Researcher: The target is the CB076 protein from Clupeocephala, possibly a single domain of it: MCDQAVLTVRLVRSFEHRNFKPVVYKDVNLDQTVDEFITFVKRDVSTRAGLPPPFKKYEYDTMKIIHQAHGAKTNELVMSLEDDEKLILRDDCRLTACGVANETELAFFKMADYEKFKANPQTEWW

The starting nanobody is: EVQLVESGGGLVQAGGSLRLSCVASGIIISLSRQAWYRQPPGNERDWVATIFYRRRFYADSVKGRFTVSRDNAKNTLYLQMNSLEPEDTATYYCWDARHNIWGQGTLVTVSS

A model of the two together, with the target as the first chain:
Amino acid sequence: MCDQAVLTVRLVRSFEHRNFKPVVYKDVNLDQTVDEFITFVKRDVSTRAGLPPPFKKYEYDTMKIIHQAHGAKTNELVMSLEDDEKLILRDDCRLTACGVANETELAFFKMADYEKFKANPQTEWW
Amino acid sequence: EVQLVESGGGLVQAGGSLRLSCVASGIIISLSRQAWYRQPPGNERDWVATIFYRRRFYADSVKGRFTVSRDNAKNTLYLQMNSLEPEDTATYYCWDARHNIWGQGTLVTVSS
């Protein structure tokens, strides 16, 4: 029953250049751990038809919840560059316990890239 | 009352090792993400390493040479720096993500 969630994973290769592509996953079991889901996504992406090779080879390691920016004029989902302690998924946490629900969108990136990007902050959200 | 204090910096010859410490007070570091940054003389601050629960992340320039760790009982973050190069010369800062606080820095000078 809780294994029928739909999640969107935004594969981020560059925060500075906003180089990303979404992938949609159906029938996701939200009781699995973050580590299990990361492993599944990496395996899928490495062989996924329609993704450019640079997206297949990138060493994604971290997921963060994307949510609608407060006060936005549109319903666009954006990622806050704040609230990392609440929104970055812990690897030993179950998806539900980390706040992942049906129709959640997750950014999937390298922590190294995120840390470098945040060192020169240009906005509160991305 | 919330404070991060770095120590362990100094002058070392190329190829040598140093261990930096960052003692936290007023916060519990095991409940947060911490990082080391460095600022070379006359340059921008660069990210060095991050510790997030059981995961550790490193900049490419230090991978294999530096190790970040923490001792939760002592509320202390560490940076073990091996095989130091002159390019590692910088003031090193620790940072706590949850409270967005920085230490005052500790200077590391690597002579050739």
């Amino acid at each position: 029953m809780c294994d029928q969630a739909v999640l969107t994973v935004r594969l981020v290769r560059s925060f500075e250049h906003r180089n990303f592509k979404p992938v949609v996953y159906k029938d996701v079991n939200l009781d699995q751990t973050v580590d299990e889901f990361i492993t599944f996504v990496k395996r899928d992406v490495s062989t996924r038809a329609g993704l450019p090779p640079p997206f297949k080879k990138y060493e994604y390691d971290t997921m963060k919840i994307i949510h609608q920016a407060h006060g936005a004029k549109t319903n666009e989902l954006v990622m806050s560059l704040e609230d990392d302690e609440k929104l970055i998924l812990r690897d030993d946490c179950r998806l539900t316990a980390c706040g992942v629900a049906n129709e959640t969108e997750l950014a999937f990136f390298k922590m190294a890239d995120y840390e470098k990007f945040k060192a020169n902050p240009q906005t509160e959200w991305w | 009352e919330v404070q991060l204090v770095e120590s362990g910096g100094g002058l070392v010859q190329a190829g040598g090792s140093l261990r930096l410490s960052c003692v936290a007070s007023g916060i519990i570091i095991s409940l947060s993400r911490q990082a080391w940054y460095r600022q070379p003389p006359g340059n921008e601050r660069d990210w060095v390493a991050t510790i997030f629960y059981r995961r550790r992340f490193y900049a490419d320039s230090v991978k294999g040479r530096f190790t970040v760790s923490r001792d939760n009982a002592k509320n202390t973050l560490y940076l073990q720096m091996n095989s130091l190069e002159p390019e590692d010369t910088a003031t090193y800062y620790c940072w706590d993500a949850r409270h967005n606080i920085w230490g005052q820095g500790t200077l590391v000078t690597v002579s050739s």

Modeller: Every effect described rests on how a structure prediction model rates the interface, so structures and outcomes alike are computed, not measured.

Researcher: What does F52Y, in the binder's CDR2, do?

Modeller: It is predicted to weaken binding. F52 rests against the target's I88, L89 and R90. Tyrosine keeps I88 and hydrogen-bonds to its backbone, but loses L89 and R90, while the binder's Y53 gains a hydrogen bond to R90. Accommodating the hydroxyl may cost more than these bonds return. The starting sequence remains the working design.

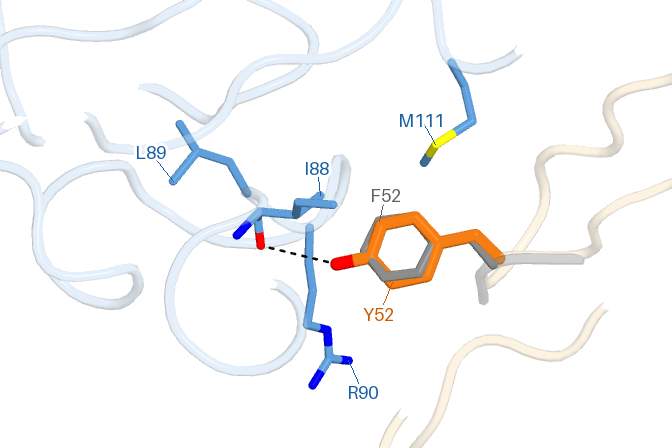
F52Y beside target I88, L89, R90 and M111, with the old side chain gray, the new one orange and target residues blue. Only one of the repeated predictions is pictured each time, with dashes for its possible hydrogen bonds; the discussion ignores those that don't recur across predictions.

Researcher: What about S32N/A97K, in CDR1 and CDR3?

Modeller: Predicted binding is greatly reduced. Beforehand, S32 only grazes target E85, and A97 has no consistent partner. The candidate cannot be placed reliably on the target, so there are no new contacts to interpret. Both side chains grow, which could cause crowding, but neither edit can be singled out.

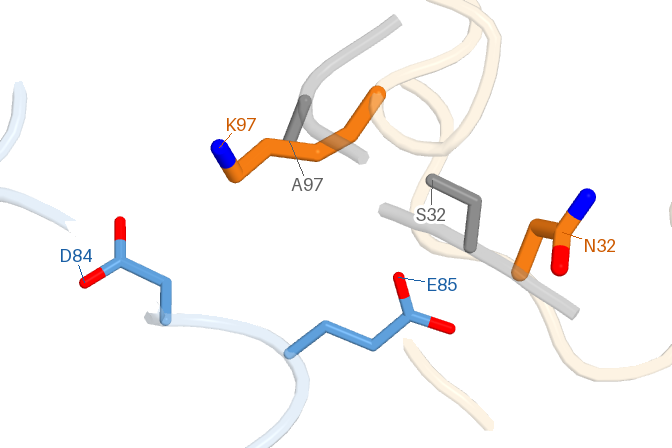
S32N/A97K with target D84 and E85.

Researcher: How does T50K/F57L, within CDR2, fare?

Modeller: The predicted effect is strongly negative. In the working design, T50 sits against target E115 and hydrogen-bonds to it, while F57 lies on target D61 and M111. The candidate's position is uncertain. Lysine might seem a natural partner for glutamate, but it may be too long for a space that fits threonine, and leucine removes an aromatic ring at the same time. Either could be responsible.

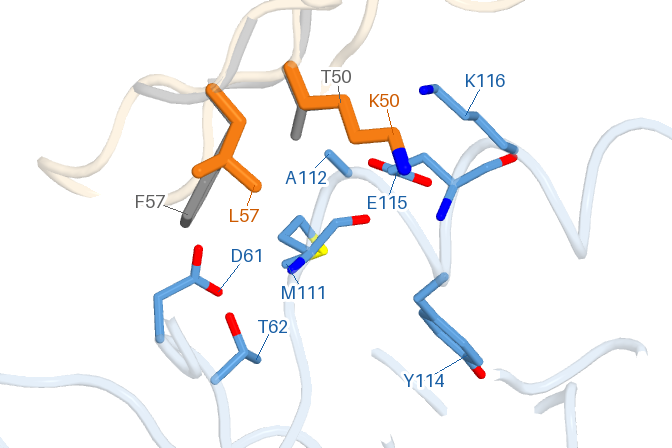
T50K/F57L laid onto the earlier design's pose, with target D61, T62, M111, A112, Y114, E115 and K116.

Researcher: And Y53N/R54S, in the same loop?

Modeller: Predicted binding is essentially unchanged. Y53 leans on target R90, and R54 forms a salt bridge with target D91. In their place, N53 hydrogen-bonds to R90, D91 and D92, and S54 to D91. Small polar side chains seem a fair exchange along this charged target loop, but the pair is not kept.

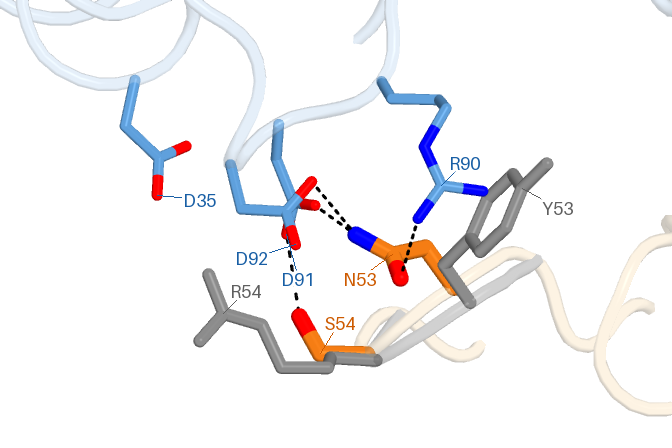
Y53N/R54S with target D35, R90, D91 and D92.

Researcher: L31M/R54M puts methionine in both CDR1 and CDR2. What follows?

Modeller: The predicted effect is about neutral, and the working design stays as it is. Residue 31 brushes target E85 either way. M54 gives up the salt bridge to target D91 and finds no lasting contact, but the binder's R55 now pairs with D91, and its R33 reaches target M111. That compensation may be why R54 appears dispensable.

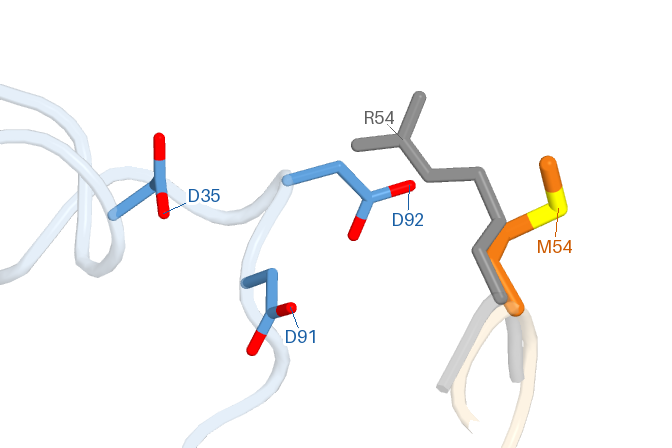
R54M with target D35, D91 and D92.

Researcher: What happens with R98P in CDR3?

Modeller: It is predicted to boost binding, and this candidate becomes the working design. Proline lies against target E85 as arginine did, and the binder's R33 gains a salt bridge to E85. Removing a nearby positive charge may free that glutamate for R33, and proline may also steady the loop by restricting its backbone.

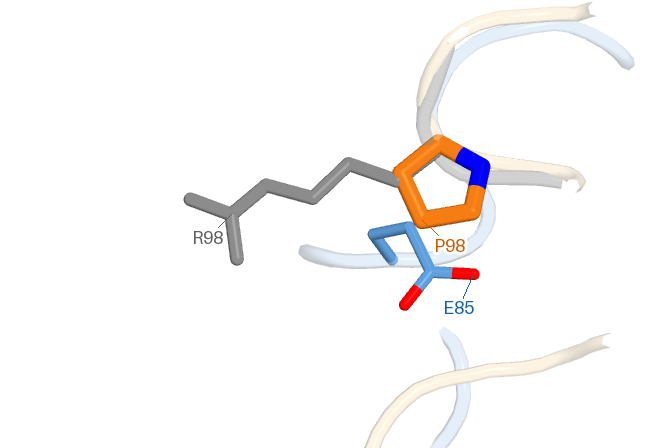
R98P with target E85.

Researcher: With P98 in place, what does F52D/F57Y do?

Modeller: It is predicted to diminish binding sharply. In the working design, F52 contacts the target's hydrophobic I88, L89 and M111, and F57 contacts D61 and M111. No dependable arrangement emerges for the candidate. Burying a charged aspartate on that patch is a plausible cost, though this pair alone cannot separate the edits.

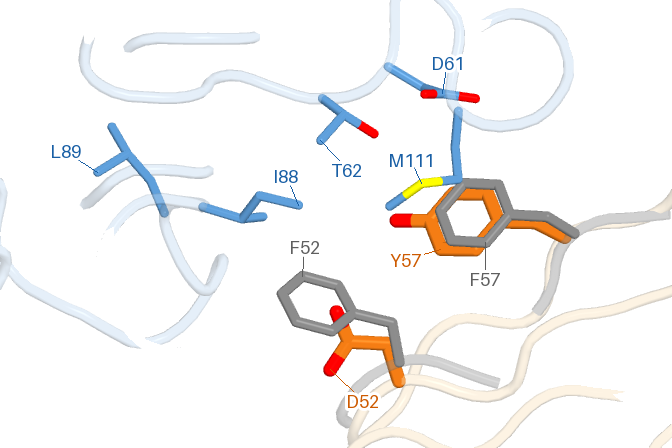
F52D/F57Y with target D61, T62, I88, L89 and M111.

Researcher: What about F57L by itself?

Modeller: Predicted binding is much reduced. Leucine retains target M111 but loses D61, and a new hydrogen bond from binder R55 to target T62 does not make up the difference. Hydrophobicity alone seems insufficient here, perhaps because a flat ring fits the surface better. This edit could account for the T50K/F57L result, so the effect of T50K remains unknown.

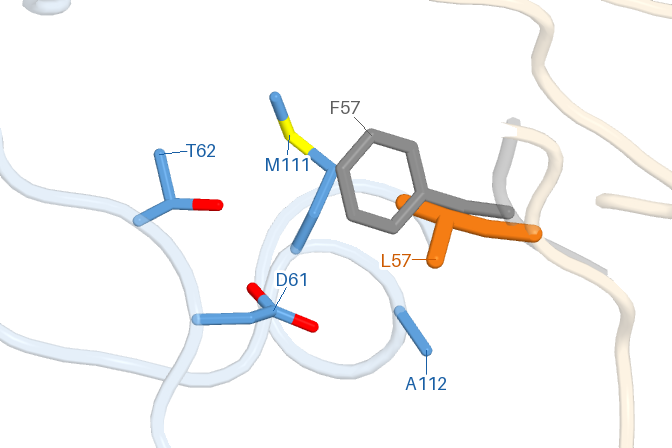
F57L with target D61, T62, M111 and A112.

Researcher: How does L31N/A97G, in CDR1 and CDR3, turn out?

Modeller: Predicted binding is improved, and both edits join R98P in the working design. The contacts do not explain why. Residue 31 has no stable partner before or after, residue 97 just skims target E85 in both, and binder R54 loses a salt bridge to target D92. Loop shape may be involved, but neither edit can take the credit alone.

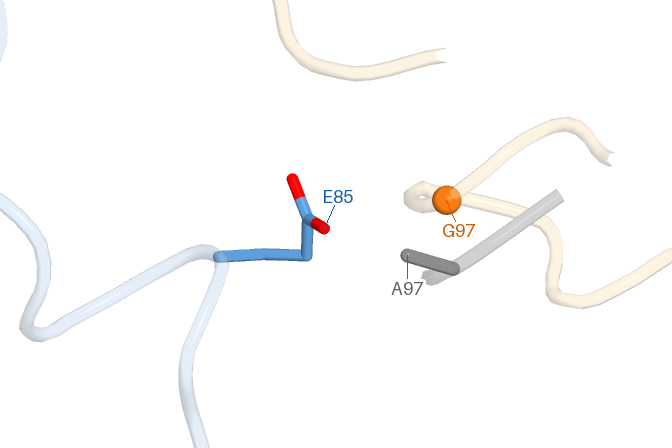
A97G with target E85.

Researcher: What does F52Y do on this updated background?

Modeller: The predicted effect is negative again. F52 here touches target I88, L89, R90 and M111. Tyrosine holds I88 and M111 and bonds to the I88 backbone, but once more lets go of L89 and R90. The repeat suggests that this patch prefers a ring without a polar tip.

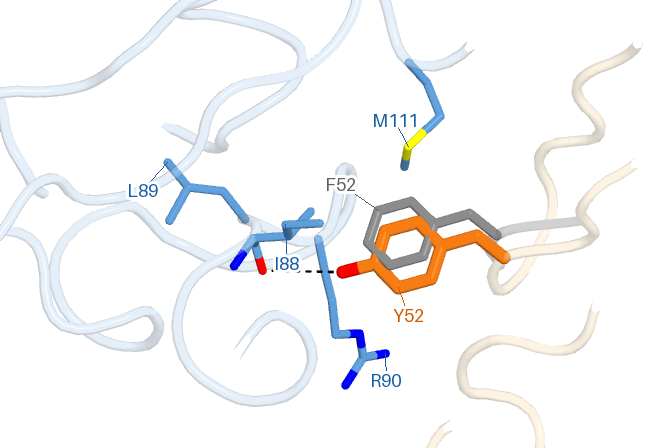
F52Y with target I88, L89, R90 and M111.

Researcher: And F57I/G97P, across CDR2 and CDR3?

Modeller: This candidate is predicted to weaken binding greatly. Isoleucine keeps target M111 without D61, and proline loses glycine's faint contact with target E85. Elsewhere, binder R33 no longer nestles against target D84 and binder F52 leaves L89, although R55 gains a hydrogen bond to target T62. The pattern at 57 resembles F57L, but proline could also distort CDR3, so the cause stays unresolved.

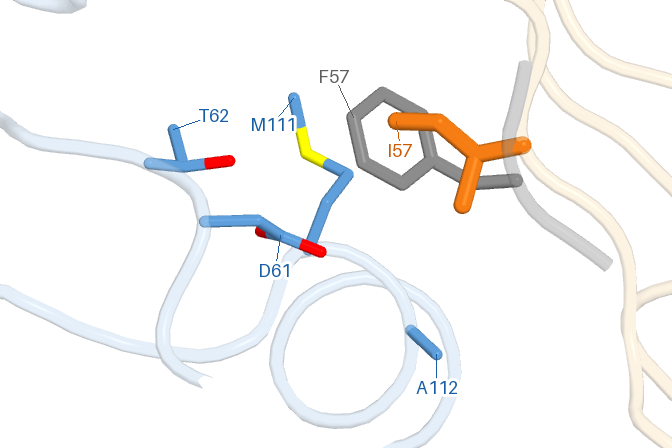
F57I with target D61, T62, M111 and A112.

Researcher: What is the result of F57Y alone?

Modeller: Predicted binding is about the same, so F57 stays. Tyrosine keeps target M111 and loses D61. The binder's R55 also leaves D61, including its backbone hydrogen bond, and forms a salt bridge with target D35. Since tyrosine and leucine both lose D61 but fare so differently, the aromatic ring probably matters more than that contact. It also points to F52D as the likelier problem in F52D/F57Y.

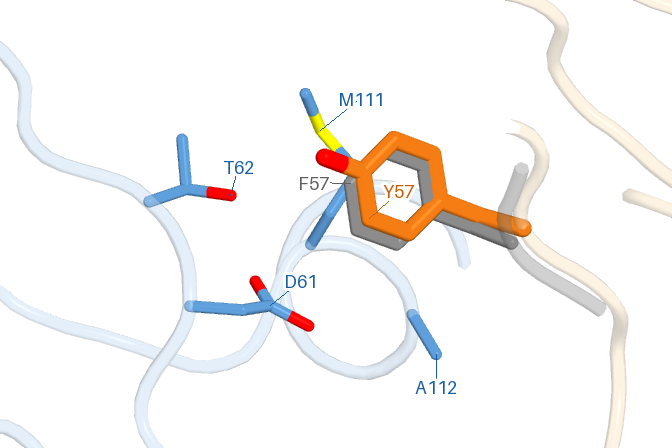
F57Y with target D61, T62, M111 and A112.

Researcher: What does G97D do in CDR3?

Modeller: It is predicted to diminish binding. Where glycine lightly touches target E85, aspartate brings a negative charge close to target D84, and binder R33 loses its salt bridge with E85. Repulsion from this acidic helical stretch is a likely cause, and the added bulk may contribute.

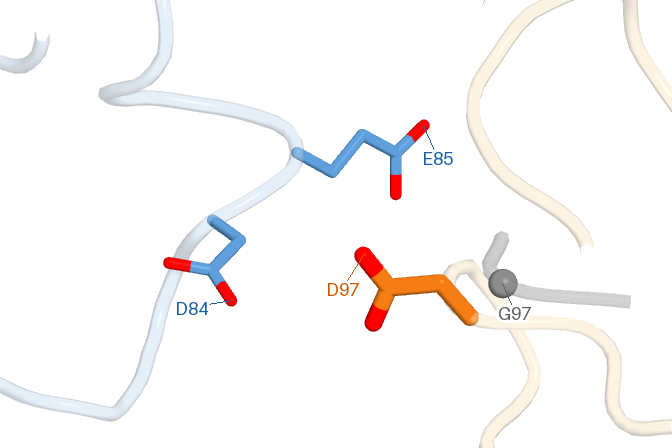
G97D with target D84 and E85.

Researcher: Suppose both CDR2 phenylalanines become tyrosine, as F52Y/F57Y?

Modeller: The predicted effect is large and negative. Y52 contacts target I88 and bonds to its backbone, but loses L89, R90 and M111. Y57 keeps only M111, while binder R55 stops resting on target D61 and pairs with D35. The drop exceeds that of F52Y alone, suggesting that an edit tolerated by itself can become costly when a nearby ring changes too.

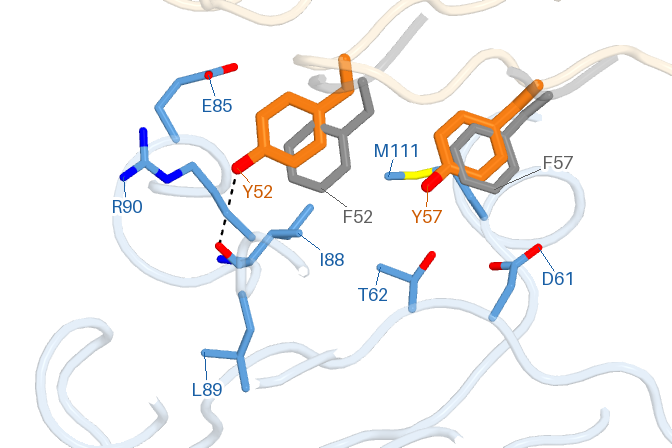
F52Y/F57Y with target D61, T62, E85, I88, L89, R90 and M111.

Researcher: How about R55H, also in CDR2?

Modeller: Predicted binding holds roughly level, and the edit is not carried forward. R55 lies against target D61 and D91, with a salt bridge and a backbone hydrogen bond to D61. Histidine abandons D61 but stays on D91 and hydrogen-bonds to it, while binder F52 loses target L89 and R90. This position seems able to trade one acidic partner for another.

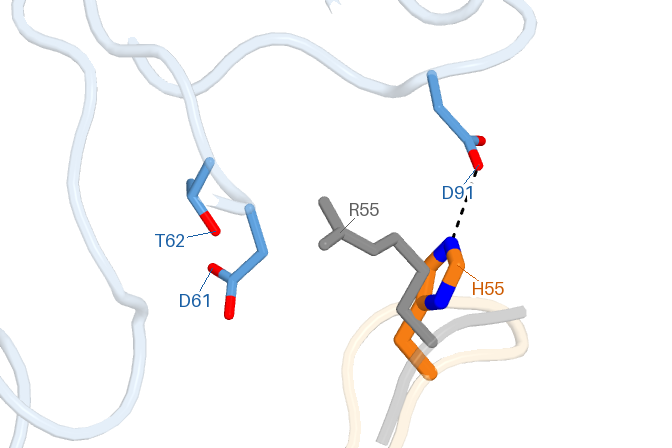
R55H with target D61, T62 and D91.

Researcher: What comes of Y53R, nearby in that loop?

Modeller: Predicted binding is reduced. Like tyrosine, arginine lies against target R90, but it now puts positive charges together. It gains a salt bridge to target D92, as does binder R54, and framework Y37 picks up target A119. Meanwhile, binder F52 loses L89, R90 and M111. Repulsion and disturbed packing plausibly outweigh the gains, which fits the tolerance of uncharged asparagine here in Y53N/R54S.

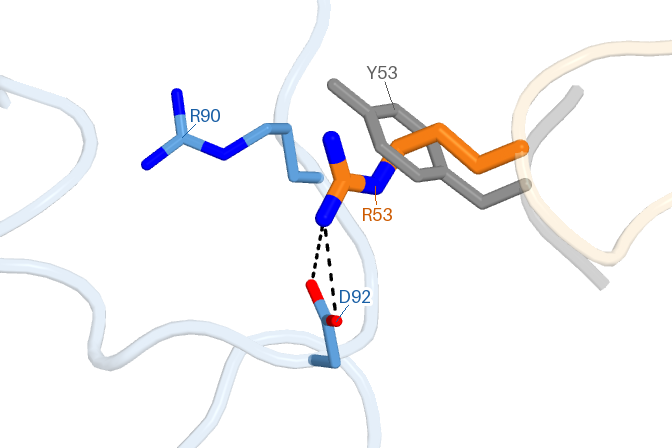
Y53R with target R90 and D92.

Researcher: And R33K, in CDR1?

Modeller: It is predicted to strengthen binding and enters the working design. R33 presses against target D84 and forms salt bridges with D84, E85 and E115, close to the target's positive K118. Lysine keeps the bridges to D84 and E115 and remains near K118, but loses the E85 bridge and the close fit against D84. Binder F52 also loses L89 and M111, and R55 no longer rests on D61. These contacts do not explain the gain, though the smaller charged group may sit more easily between the acids.

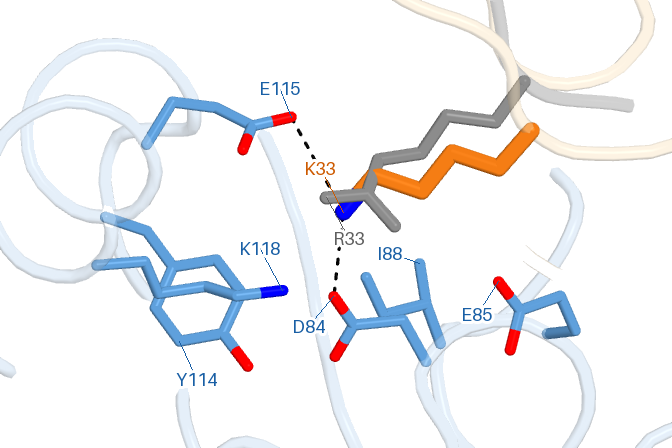
R33K with target D84, E85, I88, Y114, E115 and K118.

Researcher: Which design is best overall?

Modeller: The one carrying L31N/R33K/A97G/R98P. Its predicted binding is greatly improved over the start, and its interface is modelled with confidence. Its sequence is: EVQLVESGGGLVQAGGSLRLSCVASGIIISNSKQAWYRQPPGNERDWVATIFYRRRFYADSVKGRFTVSRDNAKNTLYLQMNSLEPEDTATYYCWDGPHNIWGQGTLVTVSS

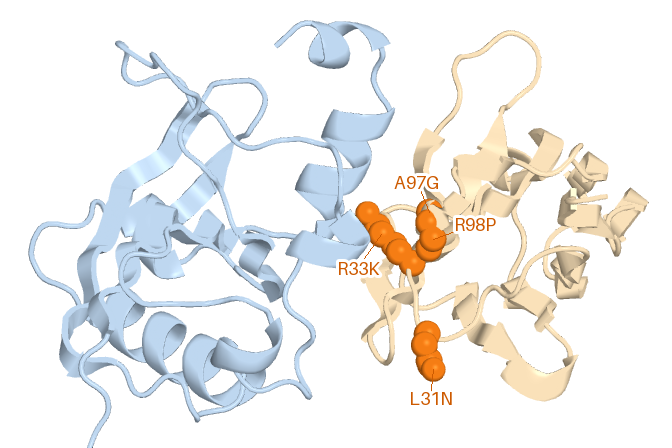
The whole final complex, with the target pale blue, the binder pale orange and side chains that differ from the start as orange spheres.

Researcher: What does this target want from a binder?

Modeller: The predictions favor aromatic rings in CDR2 alongside a positive charge in CDR1. Binder position 52 does best as phenylalanine, against target I88 and R90. Position 57 needs a ring on target M111, with tyrosine tolerated while F52 is present. At 33, lysine is preferred to arginine for bridging target D84 and E115.

Proline at 98 is favored against target E85, and N31 with G97 is favored as a pair. Binder T50 hydrogen-bonds to target E115, and framework W47 lies on A112 and E115, though neither is tested alone. Positions 53 to 55, facing the target's charged loop around R90 and D91, accept several replacements.

The predictions argue against leucine and probably isoleucine at 57, tyrosine and probably aspartate at 52, and like charges introduced at 53 beside target R90 or at 97 beside target D84. Against this target, an added hydrogen bond or salt bridge does not by itself mean better predicted binding.